The target was an IrrE N-terminal-like domain-containing protein from Bacillaceae, possibly just one domain of it. The site lay around the beginning of its chain, where a strand and the neighbouring helices and loops offered a largely hydrophobic surface with a few charged residues.

The target had this sequence: MICFCEELDREKYGITDKIVILEGKETILNVYGLKSGHYLELAGIDTRLLTMFYKSLIPGVDWFIVVYDYKQFCSDAEMKEAIIWHELGHIEHPVEKNQHNVESEIRCDELAIKRGYKEGIKKVLDLTHSMARTLNNQLLADMTTQRLMRMSG

The starting design was an 81-residue minibinder: MKYSDFLIALEAAEEIAKKKGNSVLFFRQIDDDKYYAVAKDGNNYALYEIPSEDSDDFTLLKTYKNVTKEEAFKKIFEFLQ

This is the structural model for those sequences.
């Protein structure tokens, strides 16, 4: 299921590109190799952590932010803004497919912090670390710890 | 919702369907508790309602005969208003 949710305010975010937020549960599940959202519910995963950012191939749209549950995504405005600013950081700090580029993630976190959303980023990283422990994903836990440490320094 | 926003959602759904080798487009509107599917059969389009995202219980709402994709999407948008 695809849902058009909102277009980012270009003046607010200081961008010239057209960026649209879509809700796309199936798209998110496919990226994470999951067959259904039932697993996410059972594992207690906060779906606000499951955000994608990618270049659009649709004429008139430059980028998509895809979220799993838009109502939940909007439930904490500071987290929402922190996530949006973090994703915008990937325009200049793209993520490679290998998932080992923690420096790119740190640069995106720094953008959100610079825009005043440090508490939002901290909430995201605390939840991400908890998720990594639940999933027994040591690589994600280590990367998230590095991101948290860089916020302190 | 503007028609241009509706089109973006349908084109995104079409891109997903193509990647899966599927021709049925699945979407919903932001303030609607209902889920929709659009299927193409030759020059005809059919709009269905679905009770939940994982349901295979399709209810036919409307058929649009001998229309282009653009004409069908516009008529579907107007019907769902």
């Amino acid at each position: 299921m695809i849902c058009f949710c909102e277009e980012l305010d270009r003046e607010k975010y200081g961008i010239t590109d057209k960026i649209v937020i879509l809700e796309g549960k199936e798209t998110i599940l496919n990226v994470y190799g999951l067959k259904s959202g039932h697993y996410l519910e059972l594992a207690g995963i906060d779906t606000r952590l499951l955000t994608m950012f990618y270049k659009s191939l649709i004429p008139g749209v430059d980028w998509f932010i895809v979220v799993y549950d838009y109502k939940q995504f909007c439930s904490d405005a500071e987290m929402k803004e922190a996530i949006i600013w973090h994703e915008l950081g990937h325009i200049e700090h793209p993520v490679e497919k290998n998932q080992h580029n923690v420096e790119s993630e740190i640069r995106c976190d720094e953008l959100a912090i610079k825009r005043g959303y440090k508490e939002g980023i901290k909430k995201v990283l605390d939840l991400t670390h908890s998720m990594a422990r639940t999933l027994n994903n040591q690589l994600l836990a280590d990367m998230t710890t590095q991101r948290l440490m860089r916020m302190s320094g | 919702m503007k028609y241009s926003d509706f089109l973006i959602a349908l084109e995104a759904a079409e891109e997903i369907a193509k990647k899966k080798g599927n021709s049925v487009l699945f979407f919903r509107q932001i303030d609607d508790d209902k889920y929709y599917a659009v299927a193409k059969d030759g020059n005809n389009y059919a709009l269905y309602e679905i009770p939940s995202e994982d349901s295979d219980d399709f209810t036919l709402l409307k058929t649009y005969k001998n229309v282009t994709k653009e004409e069908a999407f516009k008529k579907i948008f107007e019907f769902l208003q």

At the outset, the binder's first helix lay against target I2, F4, I58, V61 and F64. Binder F26 and R28 made backbone hydrogen bonds with target I2, and salt bridges joined binder R28 to target E23 and binder K20 to target E26. All structures and outcomes here came from a prediction model, and binding was never measured.

Trial 1 made two edits in the binder's first helix, S4->E and I16->V. The serine had no lasting contact with the target, while the isoleucine rested on target I2. Predicted binding was improved, and this design became the current lead. The smaller valine still reached target I2, and the glutamate brushed target K18. An attraction between those opposite charges may have helped, though neither edit was tested alone.

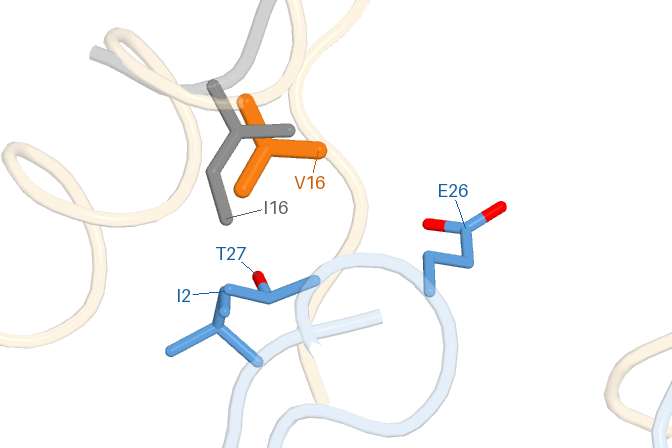
I16->V beside target I2, E26 and T27, with the old side chain in gray, the new one in orange and target residues in blue. Here and below, any dashes link polar atoms that lie close in one sampled model; the text goes by what most predictions agree on, which may be fewer bonds.

Trial 2 stayed on that helix with A9->L, A13->V and E15->Y. Binder A9 had grazed target I2 and F4, A13 had sat against target I2, and E15 against target I58. The variant came out behind the current lead in the prediction. The leucine engaged target I2, C3 and F4, and the valine kept target I2, but the tyrosine only skimmed target L57. Binder F26 lost its backbone hydrogen bond, and binder E53 a salt bridge to target K25. Added bulk may have nudged the paired backbones apart.

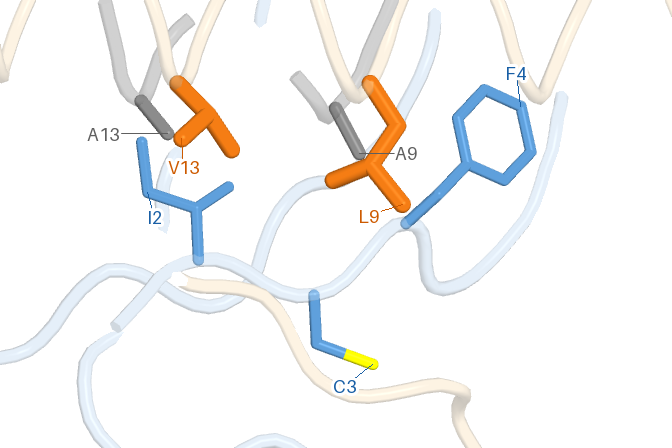
A9->L and A13->V, shown with target I2, C3 and F4.

Trial 3 paired A13->G with F27->Y, in the binder's first strand. The alanine had leaned on target I2, and the phenylalanine had lightly touched target M1 and I2. The modelled interaction got much weaker. The tyrosine made the same faint contacts, and the glycine hardly reached target I2, although binder A9 settled onto target F4. Glycine plausibly cost both packing and helix stability.

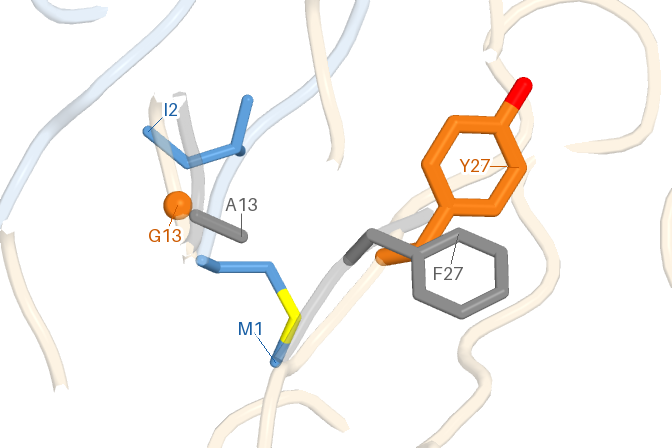
F27->Y and A13->G next to target M1 and I2.

Trial 4 combined A9->L with Y35->W, in the second strand. The alanine had been just within reach of target I2 and F4, and the tyrosine had lain against target M1. The pair was predicted to be strongly deleterious. Leucine again met target I2, C3 and F4, and tryptophan stayed on target M1, but binder A13 came away from target I2. Either larger side chain could have disturbed the fit.

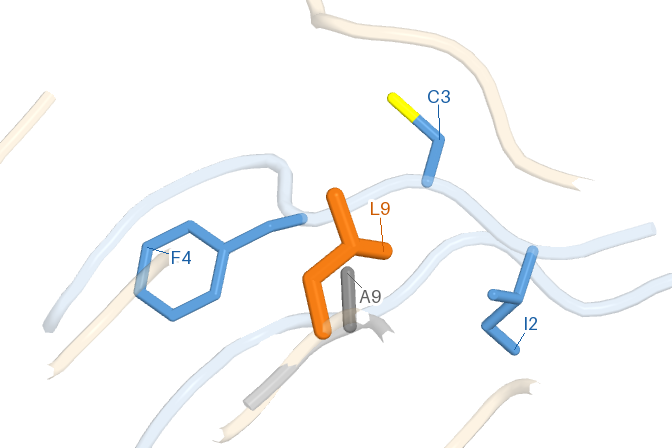
A9->L facing target I2, C3 and F4.

In trial 5, the edits were E11->L and R28->L. The helix glutamate had touched target I58. The arginine, in the loop after the first strand, had a backbone bond to target I2, contact with target C3 and a salt bridge to target E23. Predicted binding was sharply reduced, and the binder could no longer be placed reliably. Leucine cannot form that salt bridge, which was one possible cause.

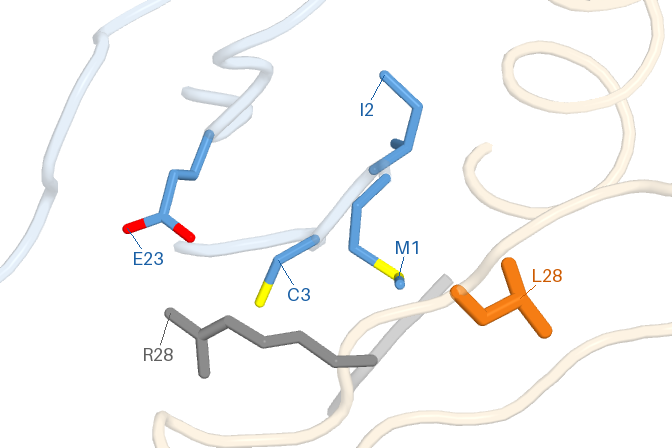
R28->L near target M1, I2, C3 and E23, with the variant overlaid on the earlier design's pose.

Trial 6 put F26->M and F27->M into the first strand. Binder F26 had covered target M1 and bonded to the backbone of target I2, while F27 had only grazed both. This variant fell far behind in the prediction, with no dependable arrangement of the complex. The rings may have supported the strand, with F27 perhaps serving the binder's own fold.

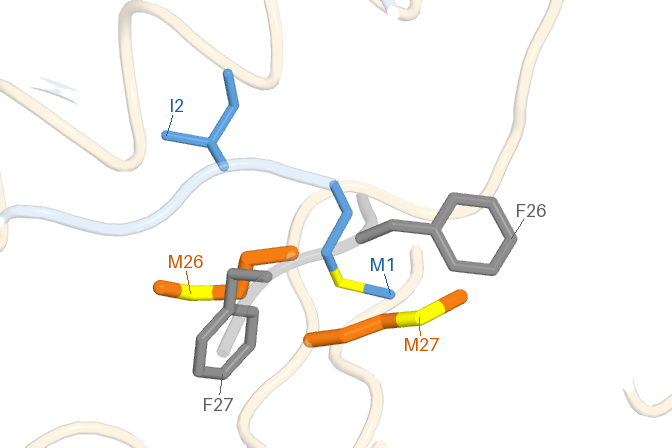
F26->M and F27->M by target M1 and I2, superimposed on the earlier design's pose.

Trial 7 brought together D5->H, F26->Y and I30->L. The helix aspartate had touched target F4, the phenylalanine target M1 and I2, and the loop isoleucine target C3, C5 and Y70. The modelled interaction got stronger, and all three edits entered the current lead. Each new residue kept its predecessor's partners, while binder E53 lost its salt bridge to target K25, so the contacts did not explain the gain.

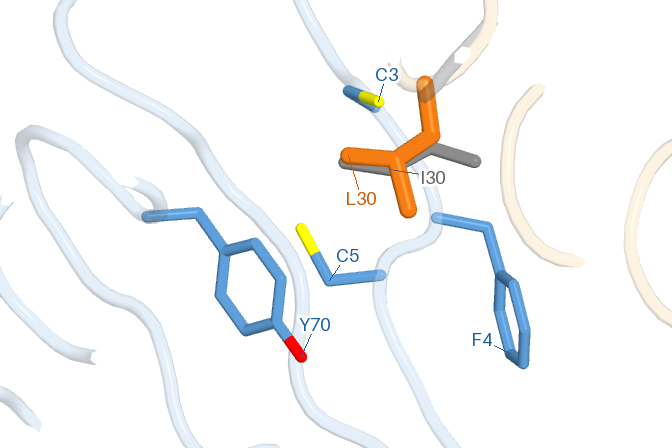
I30->L among target C3, F4, C5 and Y70.

Trial 8 revisited those positions with H5->K, Y26->F and L30->P. The histidine had rested on target F4, the tyrosine on target M1 and I2, and the leucine on target C3, C5 and Y70. Predicted binding was greatly reduced. Lysine and phenylalanine preserved their contacts, but proline held only target C3. Binder I8 gained target F4, and binder R28 slipped off target M1. Proline's short reach and constrained backbone made it a reasonable suspect.

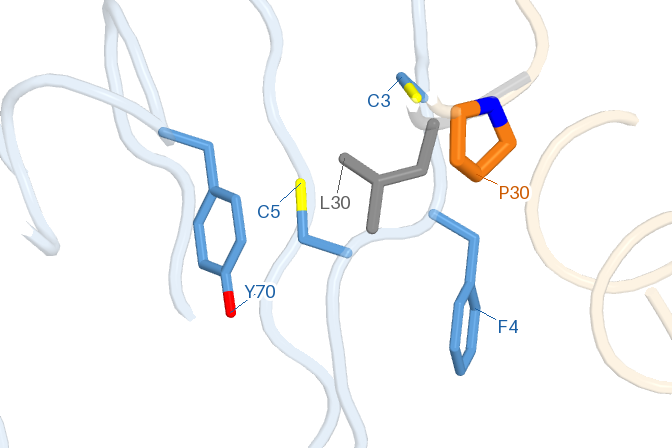
L30->P with target C3, F4, C5 and Y70.

Trial 9 changed the second strand through Y35->F and Y36->Q. Both tyrosines had touched target M1, the latter only faintly. These edits were predicted to be highly deleterious, and the binder's position became uncertain. Removing a hydroxyl and a neighbouring ring may have unsettled its sheet, but there were no trustworthy contacts to inspect.

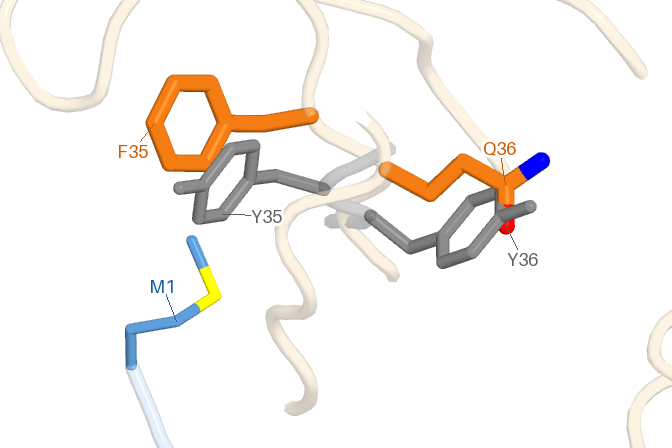
Y35->F and Y36->Q near target M1, with the variant placed in the earlier design's pose.

Trial 10 introduced A13->I, Y26->E and R28->E. All three old residues had contacted target I2. The tyrosine and arginine also met target M1, and the arginine reached target C3 and E23. The modelled interaction got far weaker, and no convincing placement emerged. A glutamate facing target E23 would be expected to repel it, and isoleucine might have crowded target I2.

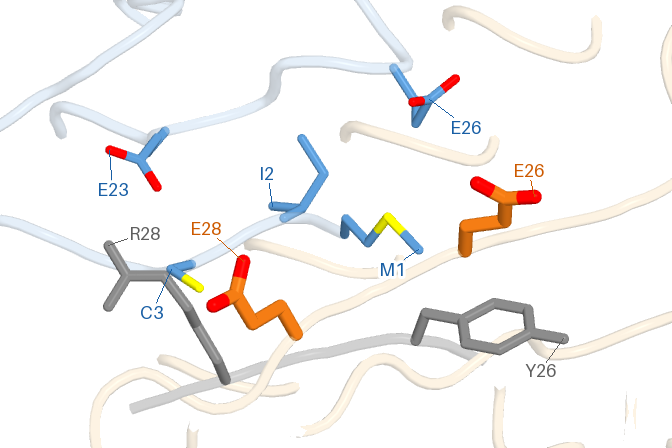
R28->E and Y26->E alongside target M1, I2, C3, E23 and E26.

Trial 11 tested K20->A and E53->D. The helix lysine had lain against target E26 in a salt bridge, and the loop glutamate had touched target M1. Predicted binding was essentially unchanged, so the current lead stayed. Alanine made no persistent contact, and aspartate merely brushed target M1 and K25. That salt bridge seemed dispensable, as charge pairs exposed to water often are.

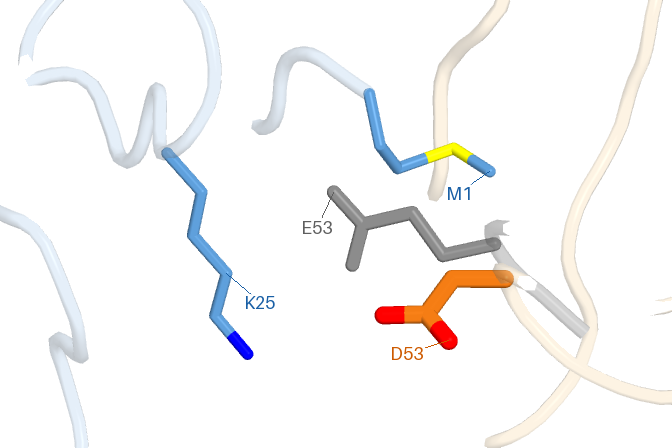
E53->D beside target M1 and K25.

Trial 12 comprised E11->D, A12->G and E53->L. The glutamates had contacted target I58 and M1, respectively, and the alanine had skimmed target I2, L22 and I58. The design came out far behind in the prediction. Aspartate and leucine kept the glutamates' partners, while glycine retained only a slight touch on target I2. Both glycine and aspartate favor helices less than the residues they replaced, so the first helix may have suffered.

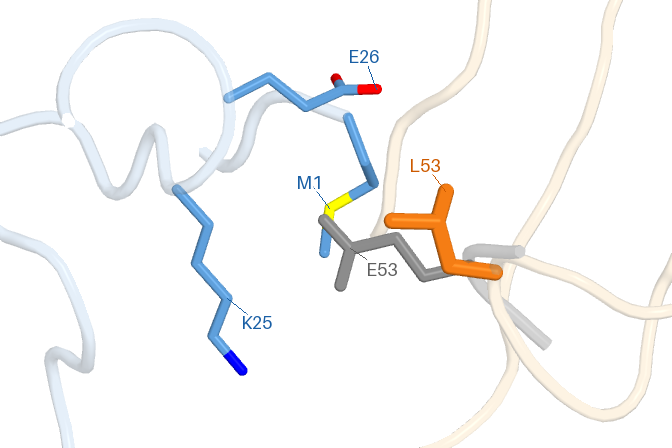
E53->L shown with target M1, K25 and E26.

Trial 13 made the helix edits A9->M and E11->Y. The alanine had scarcely reached target I2 and F4, and the glutamate had rested on target I58. The pair was predicted to be beneficial and joined the current lead. Methionine lay across target I2, C3 and F4, tyrosine covered target I58, and the binder's own M1 gained contact with target F4. Leucine at position 9 had reached the same residues in losing variants, so contact alone was not enough. Methionine's flexibility, tyrosine's broad ring, or both may have suited this hydrophobic surface.

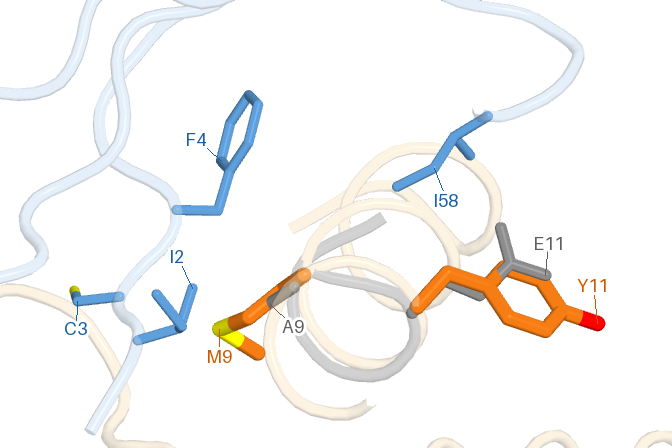
A9->M and E11->Y against target I2, C3, F4 and I58.

Trial 14 coupled Y26->E with Q29->I. The tyrosine had engaged target M1 and the backbone of target I2, and the loop glutamine had grazed target C3. The combination was predicted to be neutral and was not kept. Those contacts survived, though binder I8 lost touch with target V20. Because a backbone bond needs no particular side chain, position 26 could apparently do without a ring here, which pointed toward the other edits in trials 6 and 10.

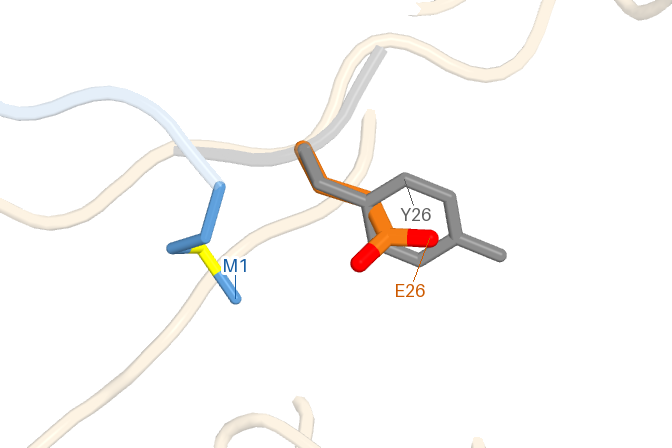
Y26->E next to target M1.

Trial 15 combined A12->G, Y35->F and E53->M. The alanine had lightly touched target I2, L22 and I58, and the other two had sat against target M1. The modelled interaction got weaker. Both contacts with target M1 remained, while glycine no longer reached target L22. Such small changes explained little, although a looser helix or the missing hydroxyl could have mattered.

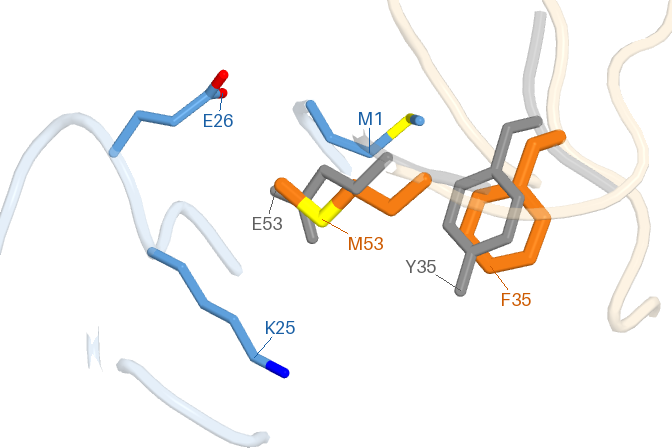
E53->M and Y35->F with target M1, K25 and E26.

Trial 16 ran along the first helix with I8->V, Y11->H and K20->E. The isoleucine had nestled against target V20, V61 and F64, the tyrosine had covered target I58, and the lysine had paired with target E26. The variant finished about level in the prediction, leaving the current lead in place. Valine kept target V61 and F64, histidine kept target I58, and glutamate faintly touched target E26 and N30. Binder A12 settled onto target I2, while binder E53 approached the like charge of target E26. These positions seemed tolerant, though gains and losses might have cancelled.

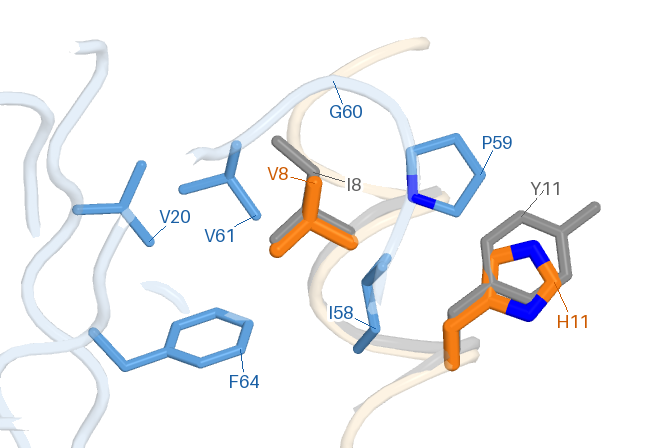
I8->V and Y11->H near target V20, I58, V61 and F64.

Trial 17 tried A12->V and L30->P. The alanine had brushed target I2, L22 and I58, and the leucine had spanned target C3, C5 and Y70. Predicted binding was reduced. Valine made fuller contact, with target I2, L22 and F64, but proline again gave up target C5 and Y70, and binder I8 lost target V20. The repeated pattern implicated proline, leaving valine's own effect unknown.

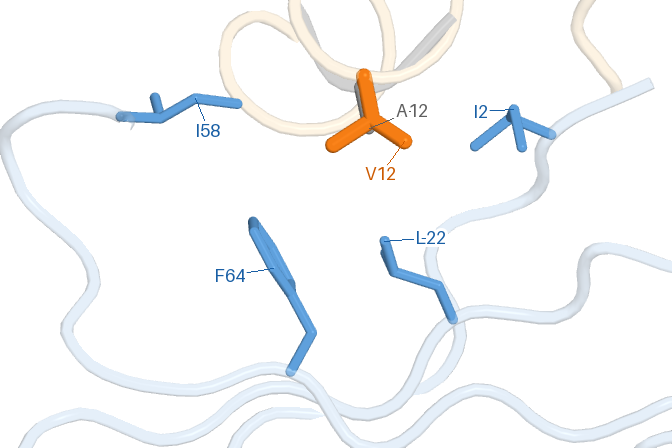
A12->V amid target I2, L22, I58 and F64.

In trial 18, the edits were M9->V and A13->Y. The methionine had stretched over target I2, C3 and F4, and the alanine had abutted target I2. Together they were predicted to be strongly deleterious. Valine lost target C3, while tyrosine reached target M1, I2 and E26, hydrogen bonding to that glutamate. Meanwhile binder M1, I8 and V16 lost target F4, V20 and I2, respectively. The large ring may have propped the helix away from the surface.

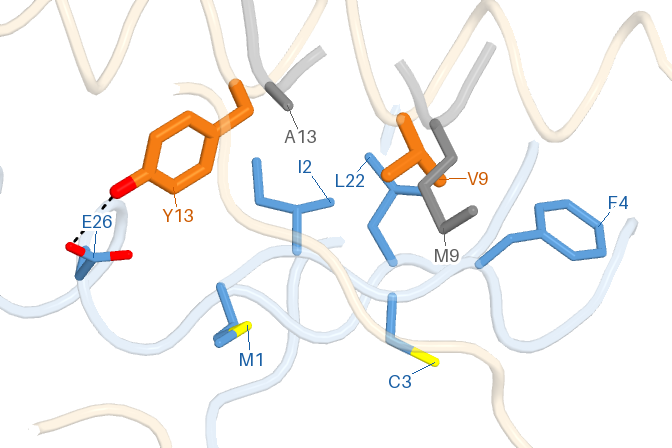
M9->V and A13->Y with target M1, I2, C3, F4, L22 and E26.

Trial 19 joined H5->V to R28->I. The histidine had touched target F4 and hydrogen bonded to target E7, and the arginine had held target I2, C3 and E23. The modelled interaction got much weaker, leaving the binder without a reliable position. Neither new side chain could replace the polar interactions of the old one, a plausible source of the loss.

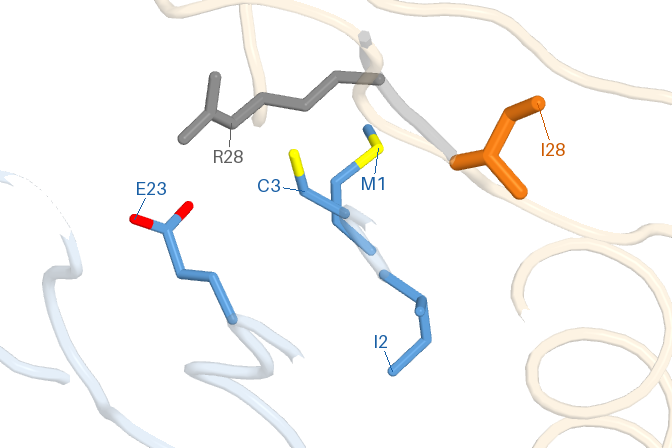
R28->I by target M1, I2, C3 and E23, with the variant mapped onto the earlier design's pose.

The best design overall came from trial 13 and carried S4->E, D5->H, A9->M, E11->Y, I16->V, F26->Y and I30->L. It came out far ahead of the start in the prediction, with a confidently modelled interface that included a salt bridge from binder E4 to target K18, despite the nearby negative charge of target E7.

Its sequence was: MKYEHFLIMLYAAEEVAKKKGNSVLYFRQLDDDKYYAVAKDGNNYALYEIPSEDSDDFTLLKTYKNVTKEEAFKKIFEFLQ

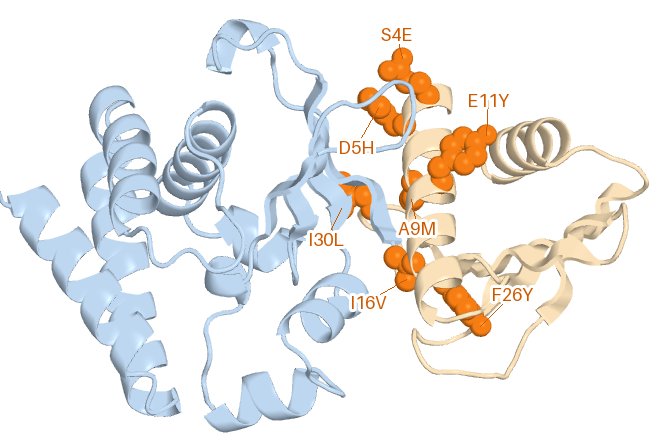
The whole final complex, with the target in pale blue, the binder in pale orange and side chains that differ from the start as orange spheres.

So what did this target want from a binder? Edits always came in groups, so each lesson was an inference. The predictions favored backbone pairing with target I2 through binder positions 26 and 28, with arginine at 28 to meet target E23. Every variant lacking that arginine lost its reliable placement. They also favored leucine or isoleucine at binder position 30 to span target C3, C5 and Y70, and tyrosine at 35 against target M1.

On the binder's helix, the favored combination had histidine at 5 by target F4 and E7, an aliphatic residue at 8 against target V61 and F64, methionine at 9 along the target's first strand, and tyrosine at 11 over target I58. Alanine remained the preferred residue at 12 and 13, close to target I2, whereas the charge at 20 and the side chain at 26 had room to vary.

The changes to avoid in the binder, according to the predictions, were glycine at 12 or 13, extra bulk at 13, proline at 30, and replacement of F27, R28 or Y35. Designs that gained a local contact while loosening the surrounding interface tended to fall behind.